Designing a minibinder against a cyanobacterial ester cyclase

The binder covers a mixed surface on this ester cyclase from Cyanophyceae, where helices, strands and loops bring leucines and aromatic rings together with polar and charged groups. Every structure and every verdict on binding here is computed, and none has been measured.

Target sequence: MMYTQQTDYKTVIRDRFYHQAVDGNHLELIDEIFSPDCKFYASGEQEAVGRDAFKDYLSLFREALNFRHSVDDQIAEGDKVTTRWTVRGKHTKSLLGYEGRGNEVLYSGISIFEFNGSGQVVEVWSAFDQLGLHKQLGAAEPTPF

Starting binder, 63 residues: MTKEEKLKELKYKLRQLKLSLRFLKYGKRDADEEDKEEYKEIIKSTEKKIEGIEKRIEKLEKQ

Predicted complex (target, then binder):
């Protein structure tokens, strides 16, 4: 029975969050999965973003990339689920200051989700390949002369 | 395109560039030495773009 709780948390993150809320564009599910005071640490800064700002970020990326996540690995211990994920998408609209050129993008990352006693996520810490993403969006291209 | 539409577009781009800058600074903290130099170059370019857009917004809002 103890392993069932950790299995439930992994399923919530893989199926309800990544598959349904994010890839399926059902961002209202984030209000069920995440505590209203959930803190998202995207940049490693002392300031977290809140749940609504997090939904805005997901919407922005999905609109520009029409992306899909694969959950490559999950490790659960106690109140935490760590997920290694990969995004595949196509850069068709403006993102992060770069216009879409129709190229495919592929990047990966790790997110750590911490659950509270009520079974909602209260903190997310993420790291992903920022340099690789920005280069795929066009950041490494020389200025035309 | 109207003044109001141009301002909306510029402010949207500004928000995206500021988000990019936040992500780049986060990614640079854990990068190896070679990647840190690439991060620094992209960060500098992004800061220049932000500065340029801020000036364009200021000019348009005056008139």
């Amino acid at each position: 029975m103890m392993y069932t709780q950790q299995t439930d948390y992994k399923t919530v993150i893989r199926d309800r969050f990544y598959h349904q809320a994010v890839d399926g564009n059902h961002l209202e599910l984030i209000d069920e999965i995440f505590s209203p005071d959930c803190k998202f640490y995207a940049s490693g800064e002392q300031e977290a973003v809140g749940r609504d700002a997090f939904k805005d970020y997901l919407s922005l990326f999905r609109e520009a990339l029409n992306f899909r996540h694969s959950v490559d690995d999950q490790i659960a211990e106690g109140d935490k689920v760590t997920t290694r994920w990969t995004v595949r998408g196509k850069h068709t609209k403006s993102l992060l200051g770069y216009e879409g050129r129709g190229n495919e993008v592929l990047y990966s990352g790790i997110s750590i989700f911490e659950f509270n006693g009520s079974g909602q996520v209260v903190e997310v810490w993420s790291a992903f390949d920022q340099l690789g993403l920005h280069k795929q969006l066009g950041a490494a291209e020389p200025t035309p002369f | 395109m109207t003044k109001e539409e141009k301002l909306k577009e510029l402010k949207y781009k500004l928000r995206q560039l500021k988000l990019s800058l936040r992500f780049l600074k986060y990614g640079k903290r854990d990068a190896d030495e070679e990647d840190k130099e690439e991060y620094k170059e992209i960060i500098k370019s992004t800061e220049k773009k932000i500065e340029g857009i801020e000036k364009r917004i200021e000019k348009l809002e005056k008139q």

Initially, the binder's first helix lies across target Tyr57, Leu60, Phe61 and Leu96, reaching His134 and the loop at Ser43 and Gly44. Its second helix meets target Leu131, Lys135 and Ala139. Each mutant is made from, and compared with, the best design so far, called the template. Only a mutant that ranks better replaces it.

1. Q16L and F23Q change the first helix. Binder Gln16 touches target Leu60, Leu95 and Leu96, hydrogen-bonding to the Leu96 backbone, while Phe23 rests against target Phe61, Leu96, Phe128, Gln130 and His134. The mutant ranks better and becomes the template. The binder shifts: Leu16 meets target Tyr57, Phe61 and Leu96, and Gln23 hydrogen-bonds to target Glu45 and the Ser43 backbone. Leucine plausibly suits that hydrophobic patch, but neither mutation can be credited alone.

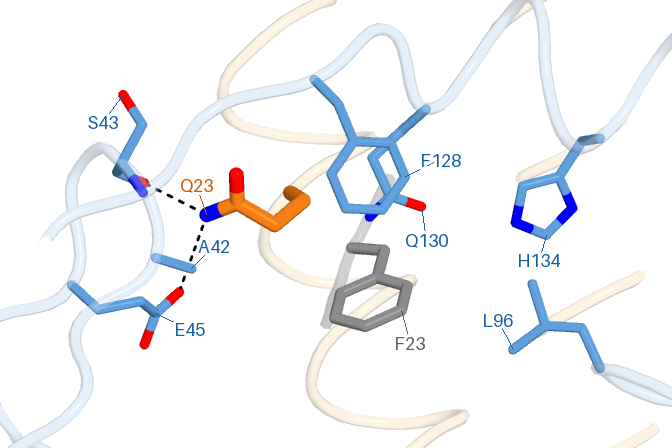
F23Q, with the old side chain gray, the new one orange and target residues blue, including Ser43, Glu45, Leu96 and Phe128. The close-ups each come from a single predicted structure, whose polar contacts are dashed; the text goes by what most predictions agree on, which may be fewer bonds.

2. Y12M replaces a first-helix tyrosine that leans on target Asp56 and hydrogen-bonds to it. The mutation is predicted to strengthen binding and is carried forward. Met12 keeps the contact without the hydrogen bond, and binder Leu16 now reaches target Leu60. A slimmer, flexible side chain may let the helix settle more snugly.

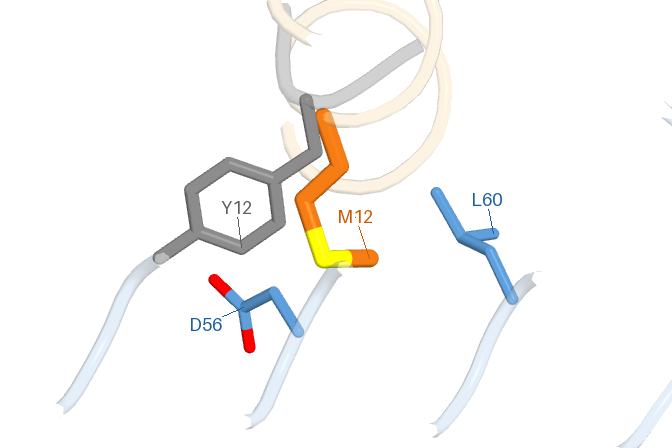
Y12M beside target Asp56 and Leu60.

3. Y39F removes the hydroxyl from a second-helix tyrosine lying against target Leu131. The mutant ranks about the same, so the template stays. Phe39 touches the same leucine, suggesting that the hydroxyl contributes little.

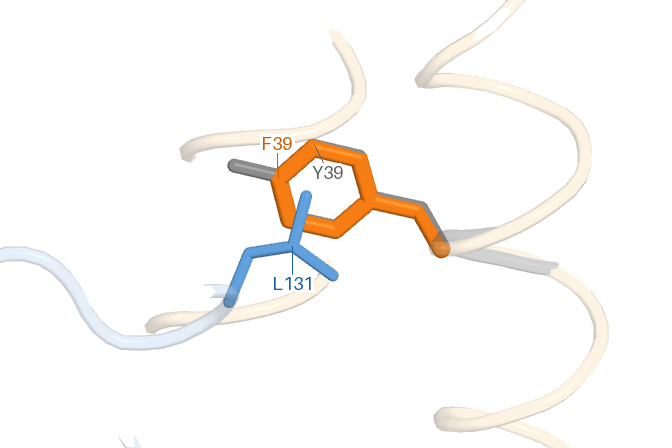
Y39F beside target Leu131.

4. S20F replaces a small first-helix residue that hydrogen-bonds to target Gln130 and His134. This is a poorer predicted binder. Phe20 reaches target Phe61, Leu96 and Phe128, but both hydrogen bonds go, as does the one from binder Gln23 to target Ser43. The added hydrophobic contact apparently cannot repay the polar losses.

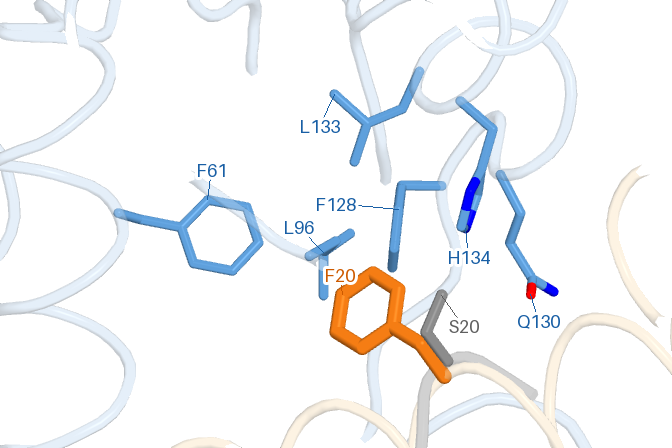
S20F among target Phe61, Leu96, Phe128, Gln130 and His134.

5. K49F changes a second-helix lysine that touches target Gly97 and hydrogen-bonds to the Leu96 backbone. Predicted binding is essentially unchanged, and the lysine stays. Phe49 lies along target Leu96, Gly97 and Tyr98, while binder Ser20 and Gln23 lose some hydrogen bonds. Broader packing on the loop may offset the losses.

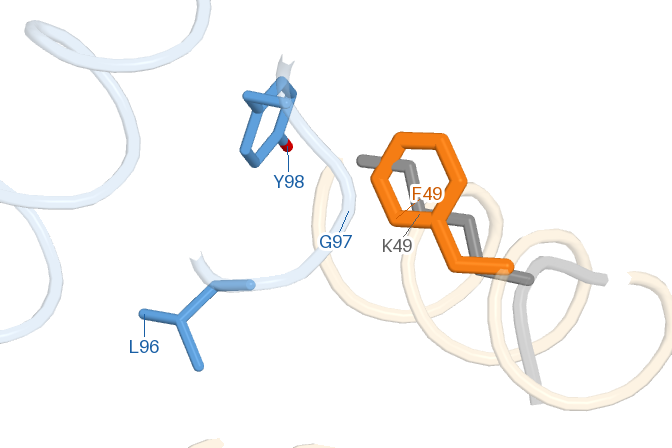
K49F beside target Leu96, Gly97 and Tyr98.

6. L17W and Y39L alter one residue in each helix, where Leu17 touches target Leu96 and Tyr39 touches target Leu131. The mutant ranks far worse. Both contacts persist and Trp17 adds target Gly97, but binder Lys49 loses its hydrogen bond to that loop. The bulky indole may crowd the lysine, or leucine may replace the ring at 39 poorly; the effects cannot be separated.

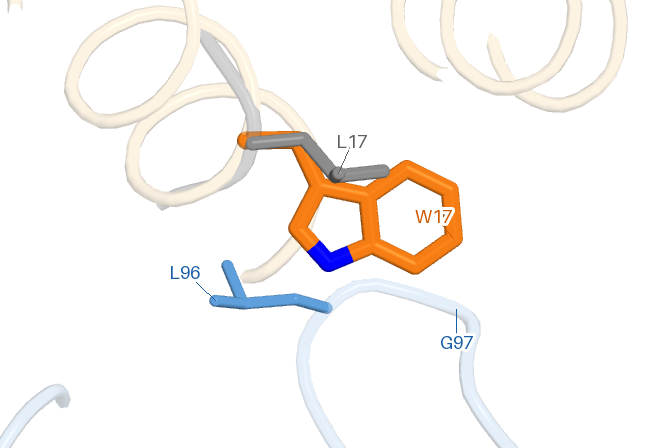
L17W beside target Leu96 and Gly97.

7. R22N replaces a first-helix arginine that forms a salt bridge with target Glu45. The ranking hardly moves, and the template stands. Asn22 hydrogen-bonds to that glutamate, while binder Gln23 stops doing so. A neutral polar partner seems sufficient here.

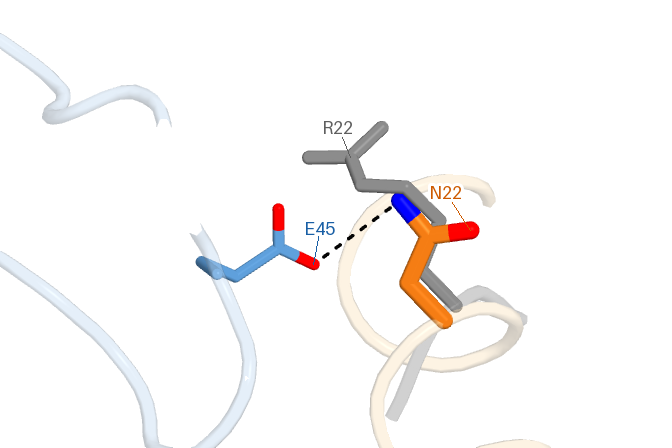
R22N beside target Glu45.

8. R22F and Q23L change that same arginine and its neighbor, which touches target Ala42 and Gln130 and hydrogen-bonds to Glu45 and the Ser43 backbone. Together they are predicted to weaken binding. Phe22 rests on target Gly44 and Glu45, and Leu23 on target Ala42, Ser43 and Gln130. The likely cost is covering polar groups with side chains that cannot hydrogen-bond to them.

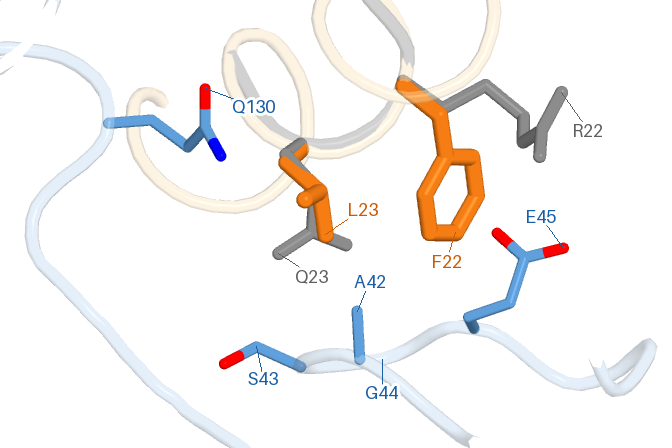
R22F and Q23L with target Ala42, Ser43, Gly44, Glu45 and Gln130.

9. R15F, Y26R and D35Y span both helices. Arg15 pairs with target Asp56 and touches Tyr57, Tyr26 covers target Ser43 and Gly44, and Asp35 only grazes target Leu131. The mutant ranks worse. Phe15 meets target Val49, Arg26 bonds to target Glu45 and the Ser43 backbone, and Tyr35 finds no lasting partner. The new salt bridge may not make up for the lost one, though no single mutation can be blamed.

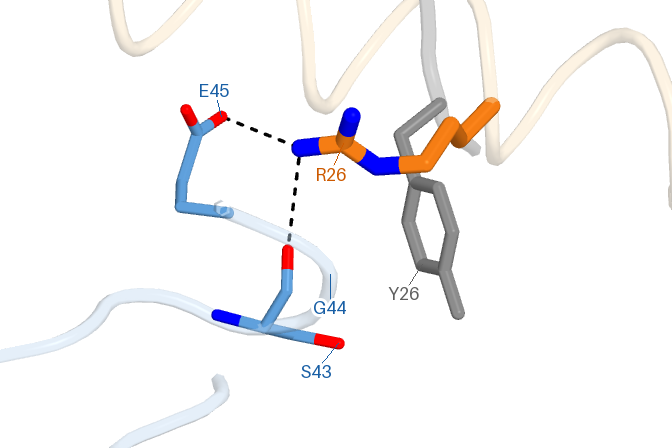
Y26R beside target Ser43, Gly44 and Glu45.

10. S20D and Y39F change the serine bonded to target Gln130 and His134 and the tyrosine on target Leu131. The mutant ranks about level with the template and is not kept. Asp20 retains both polar partners and adds target Leu96, while Phe39 preserves the ring contact. Binder Leu19 and Gln23 lose contacts, perhaps cancelling any gain.

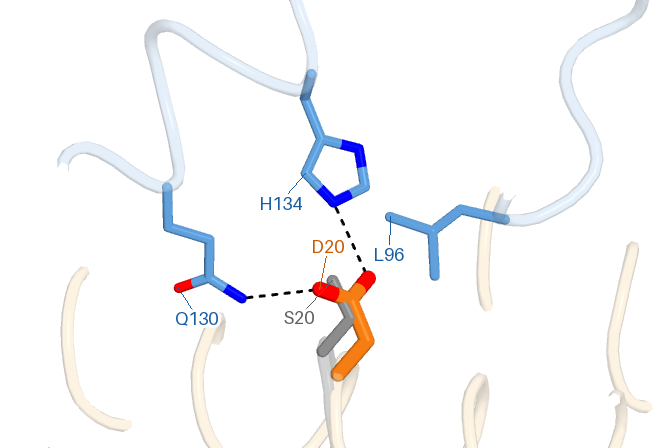
S20D with target Leu96, Gln130 and His134.

11. K49Q puts a shorter, neutral side chain in place of the lysine that touches target Gly97 and bonds to the Leu96 backbone. The result is a poorer predicted binder. Gln49 keeps only the glycine contact. Lysine and phenylalanine both engage target Leu96, so reaching that residue may matter more than charge.

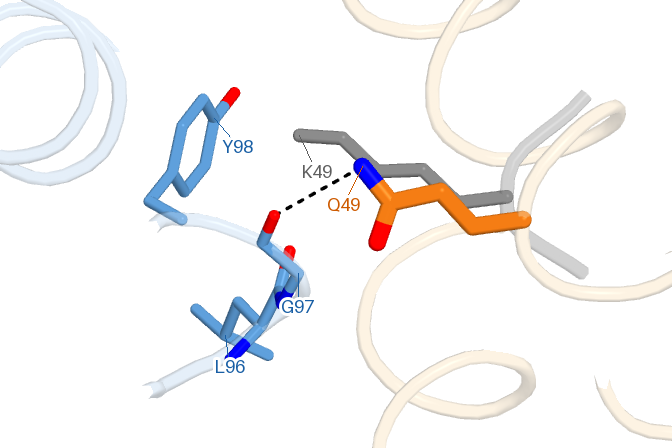
K49Q beside target Leu96, Gly97 and Tyr98.

12. E38R, Y39I and I42L all lie in the second helix. Glu38 forms a salt bridge with target Lys135, Tyr39 touches target Leu131, and Ile42 meets target His134 and Ala139. The combination is predicted to weaken binding greatly. Arg38 moves to target Ala139 and Ala140, Ile39 only brushes its leucine, and Leu42 keeps just the alanine. The whole binder shifts, losing some first-helix packing. Charge repulsion from target Lys135 and loss of the ring could both contribute.

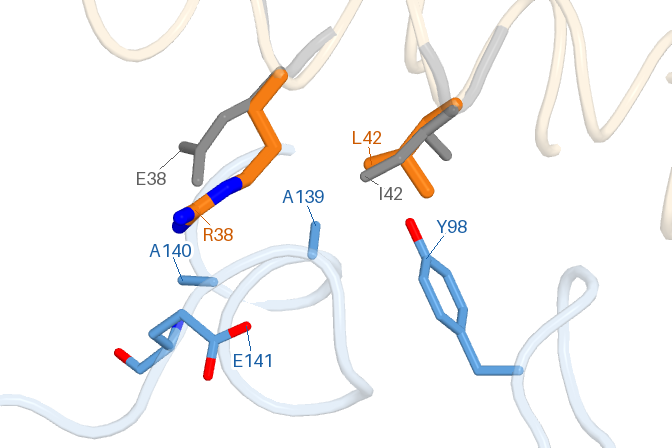
I42L and E38R, with the old binder laid onto the new pose, near target Tyr98, Ala139, Ala140 and Glu141.

13. E9K, S20D and E38D come together. Glu9, early in the first helix, has no stable target contact, Ser20 bonds to target Gln130 and His134, and Glu38 pairs with target Lys135. This is a better predicted binder, and all three mutations enter the template. Lys9 lies on target Leu60 and forms a salt bridge with Glu63. Asp20 keeps the serine's partners and adds target Leu96, and Asp38 preserves its salt bridge. Since S20D brings no gain in mutant 10, the new charge pair is a plausible explanation, but it is never tested alone.

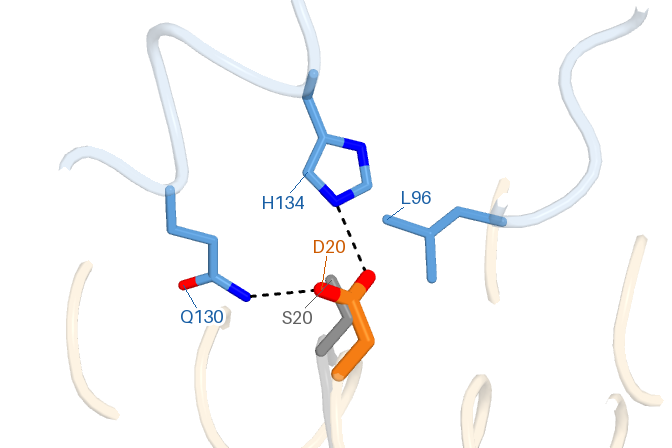
S20D with target Leu96, Gln130 and His134.

14. K9P, D20H and D38Y replace the same three residues: Lys9 on target Leu60 and Glu63, Asp20 on target Leu96, Gln130 and His134, and Asp38 on target Lys135. The mutant ranks far worse. Pro9 loses hold of the target, His20 retains only the leucine contact, and Tyr38 spreads over target Leu131, Lys135, Glu141 and Pro142. Lost salt bridges and hydrogen bonds probably outweigh that packing, and proline may also disturb the helix.

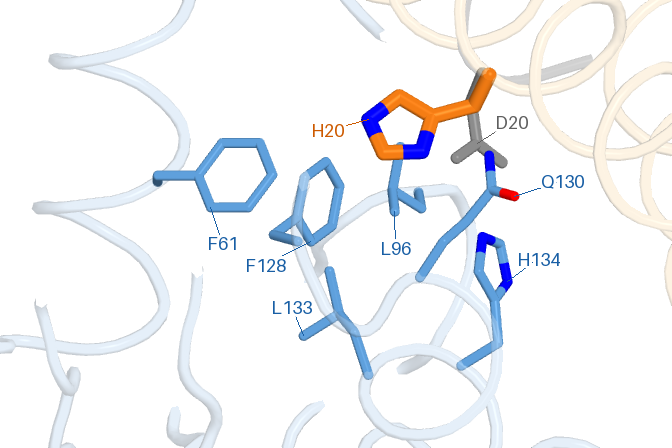
D20H among target Phe61, Leu96, Phe128, Gln130 and His134.

15. M12F exchanges the methionine lying on target Asp56 and Leu60 for an aromatic residue. It is predicted to weaken binding. Phe12 touches target Asp56 and Tyr57, but binder Lys9 and Lys13 leave target Leu60, and the salt bridge to Glu63 breaks. With tyrosine also ranking below methionine, a rigid ring seems to fit this position poorly.

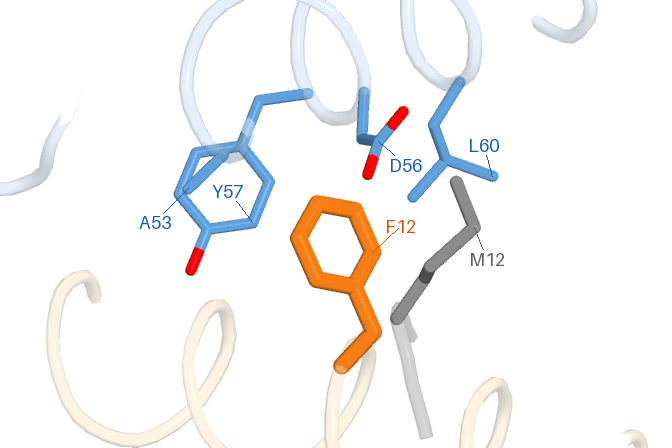
M12F with target Ala53, Asp56, Tyr57 and Leu60.

16. L24Y changes a first-helix leucine resting against target Gln130 and His134. The mutant is a far poorer predicted binder. It cannot be placed reliably on the target, so no new contacts explain the result. Tyrosine may simply be too large for the space.

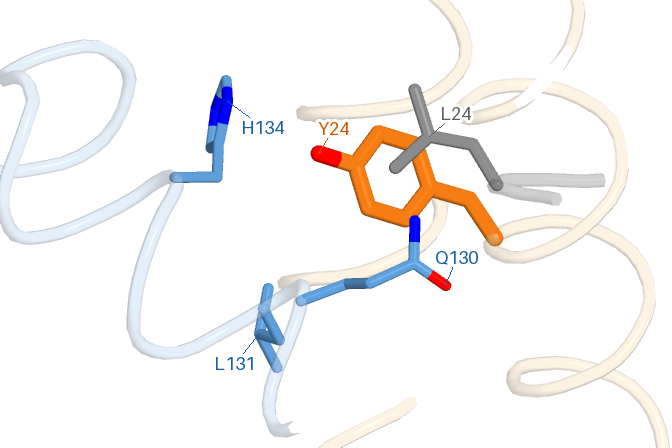
L24Y near target Gln130, Leu131 and His134.

17. K49F recurs on the current template, where the lysine still touches target Gly97 and bonds to the Leu96 backbone. The ranking is again about the same, and the mutation is not adopted. Phe49 covers target Leu96, Gly97 and Tyr98 with no changes elsewhere, supporting the idea that packing can stand in for this hydrogen bond.

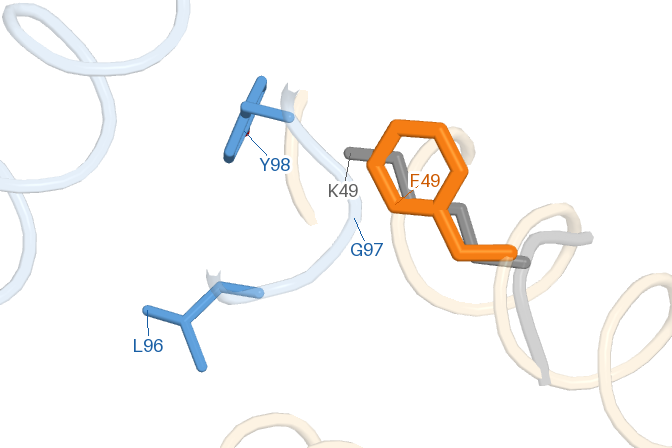
K49F beside target Leu96, Gly97 and Tyr98.

18. D20N and K49P replace the aspartate bonded to target Gln130 and His134 and the lysine bonded to the backbone of target Leu96. The mutant ranks far worse. Asn20 keeps target Leu96 and His134 but loses Gln130, and Pro49 touches only target Gly97. Proline lacks the backbone NH that helical hydrogen bonding needs and may distort the second helix, although the share due to each mutation is unknown.

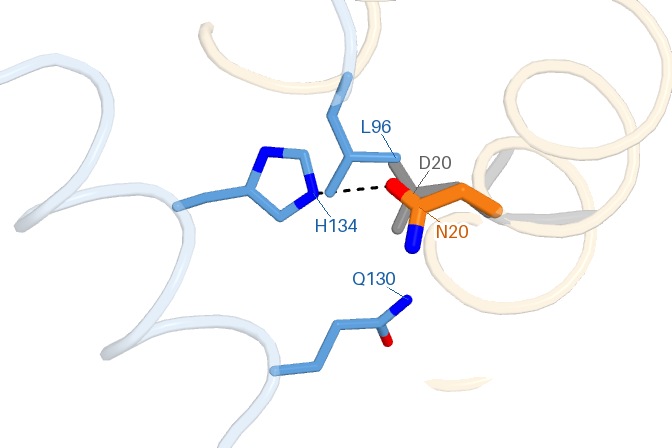
D20N with target Leu96, Gln130 and His134.

The best design overall is mutant 13, which carries E9K, Y12M, Q16L, S20D, F23Q and E38D. It ranks far better than the starting binder, and its interface is predicted with confidence.

Final sequence: MTKEEKLKKLKMKLRLLKLDLRQLKYGKRDADEEDKEDYKEIIKSTEKKIEGIEKRIEKLEKQ

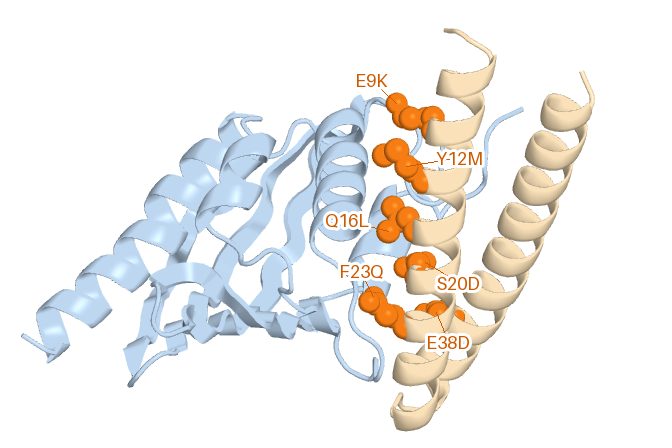
The final complex, with the target pale blue, the binder pale orange and side chains that differ from the start as orange spheres.

The predictions favor a first helix with aliphatic side chains on the target's hydrophobic patch. Binder Leu16 sits among target Tyr57, Leu60, Phe61 and Leu96, supported by binder Leu17, Leu19 and a flexible Met12. Farther along, binder Leu24 rests on target Gln130 and His134, and position 20 does best with serine or aspartate, small residues that hydrogen-bond to both.

Around this center, the favored design matches charges: binder Lys9, Arg15, Arg22 and Asp38 face target Glu63, Asp56, Glu45 and Lys135, respectively. Asparagine also serves at binder position 22, next to a polar Gln23. On the second helix, tyrosine or phenylalanine at 39 covers target Leu131, and lysine or phenylalanine at 49 reaches target Leu96.

The predictions argue against aromatic rings at binder positions 12, 20 and 24, glutamine at 49, and making 22 and 23 hydrophobic together. Prolines within the helices, tryptophan at 17, loss of the acid at 38 and loss of the ring at 39 also look unfavorable, though each appears only alongside other mutations.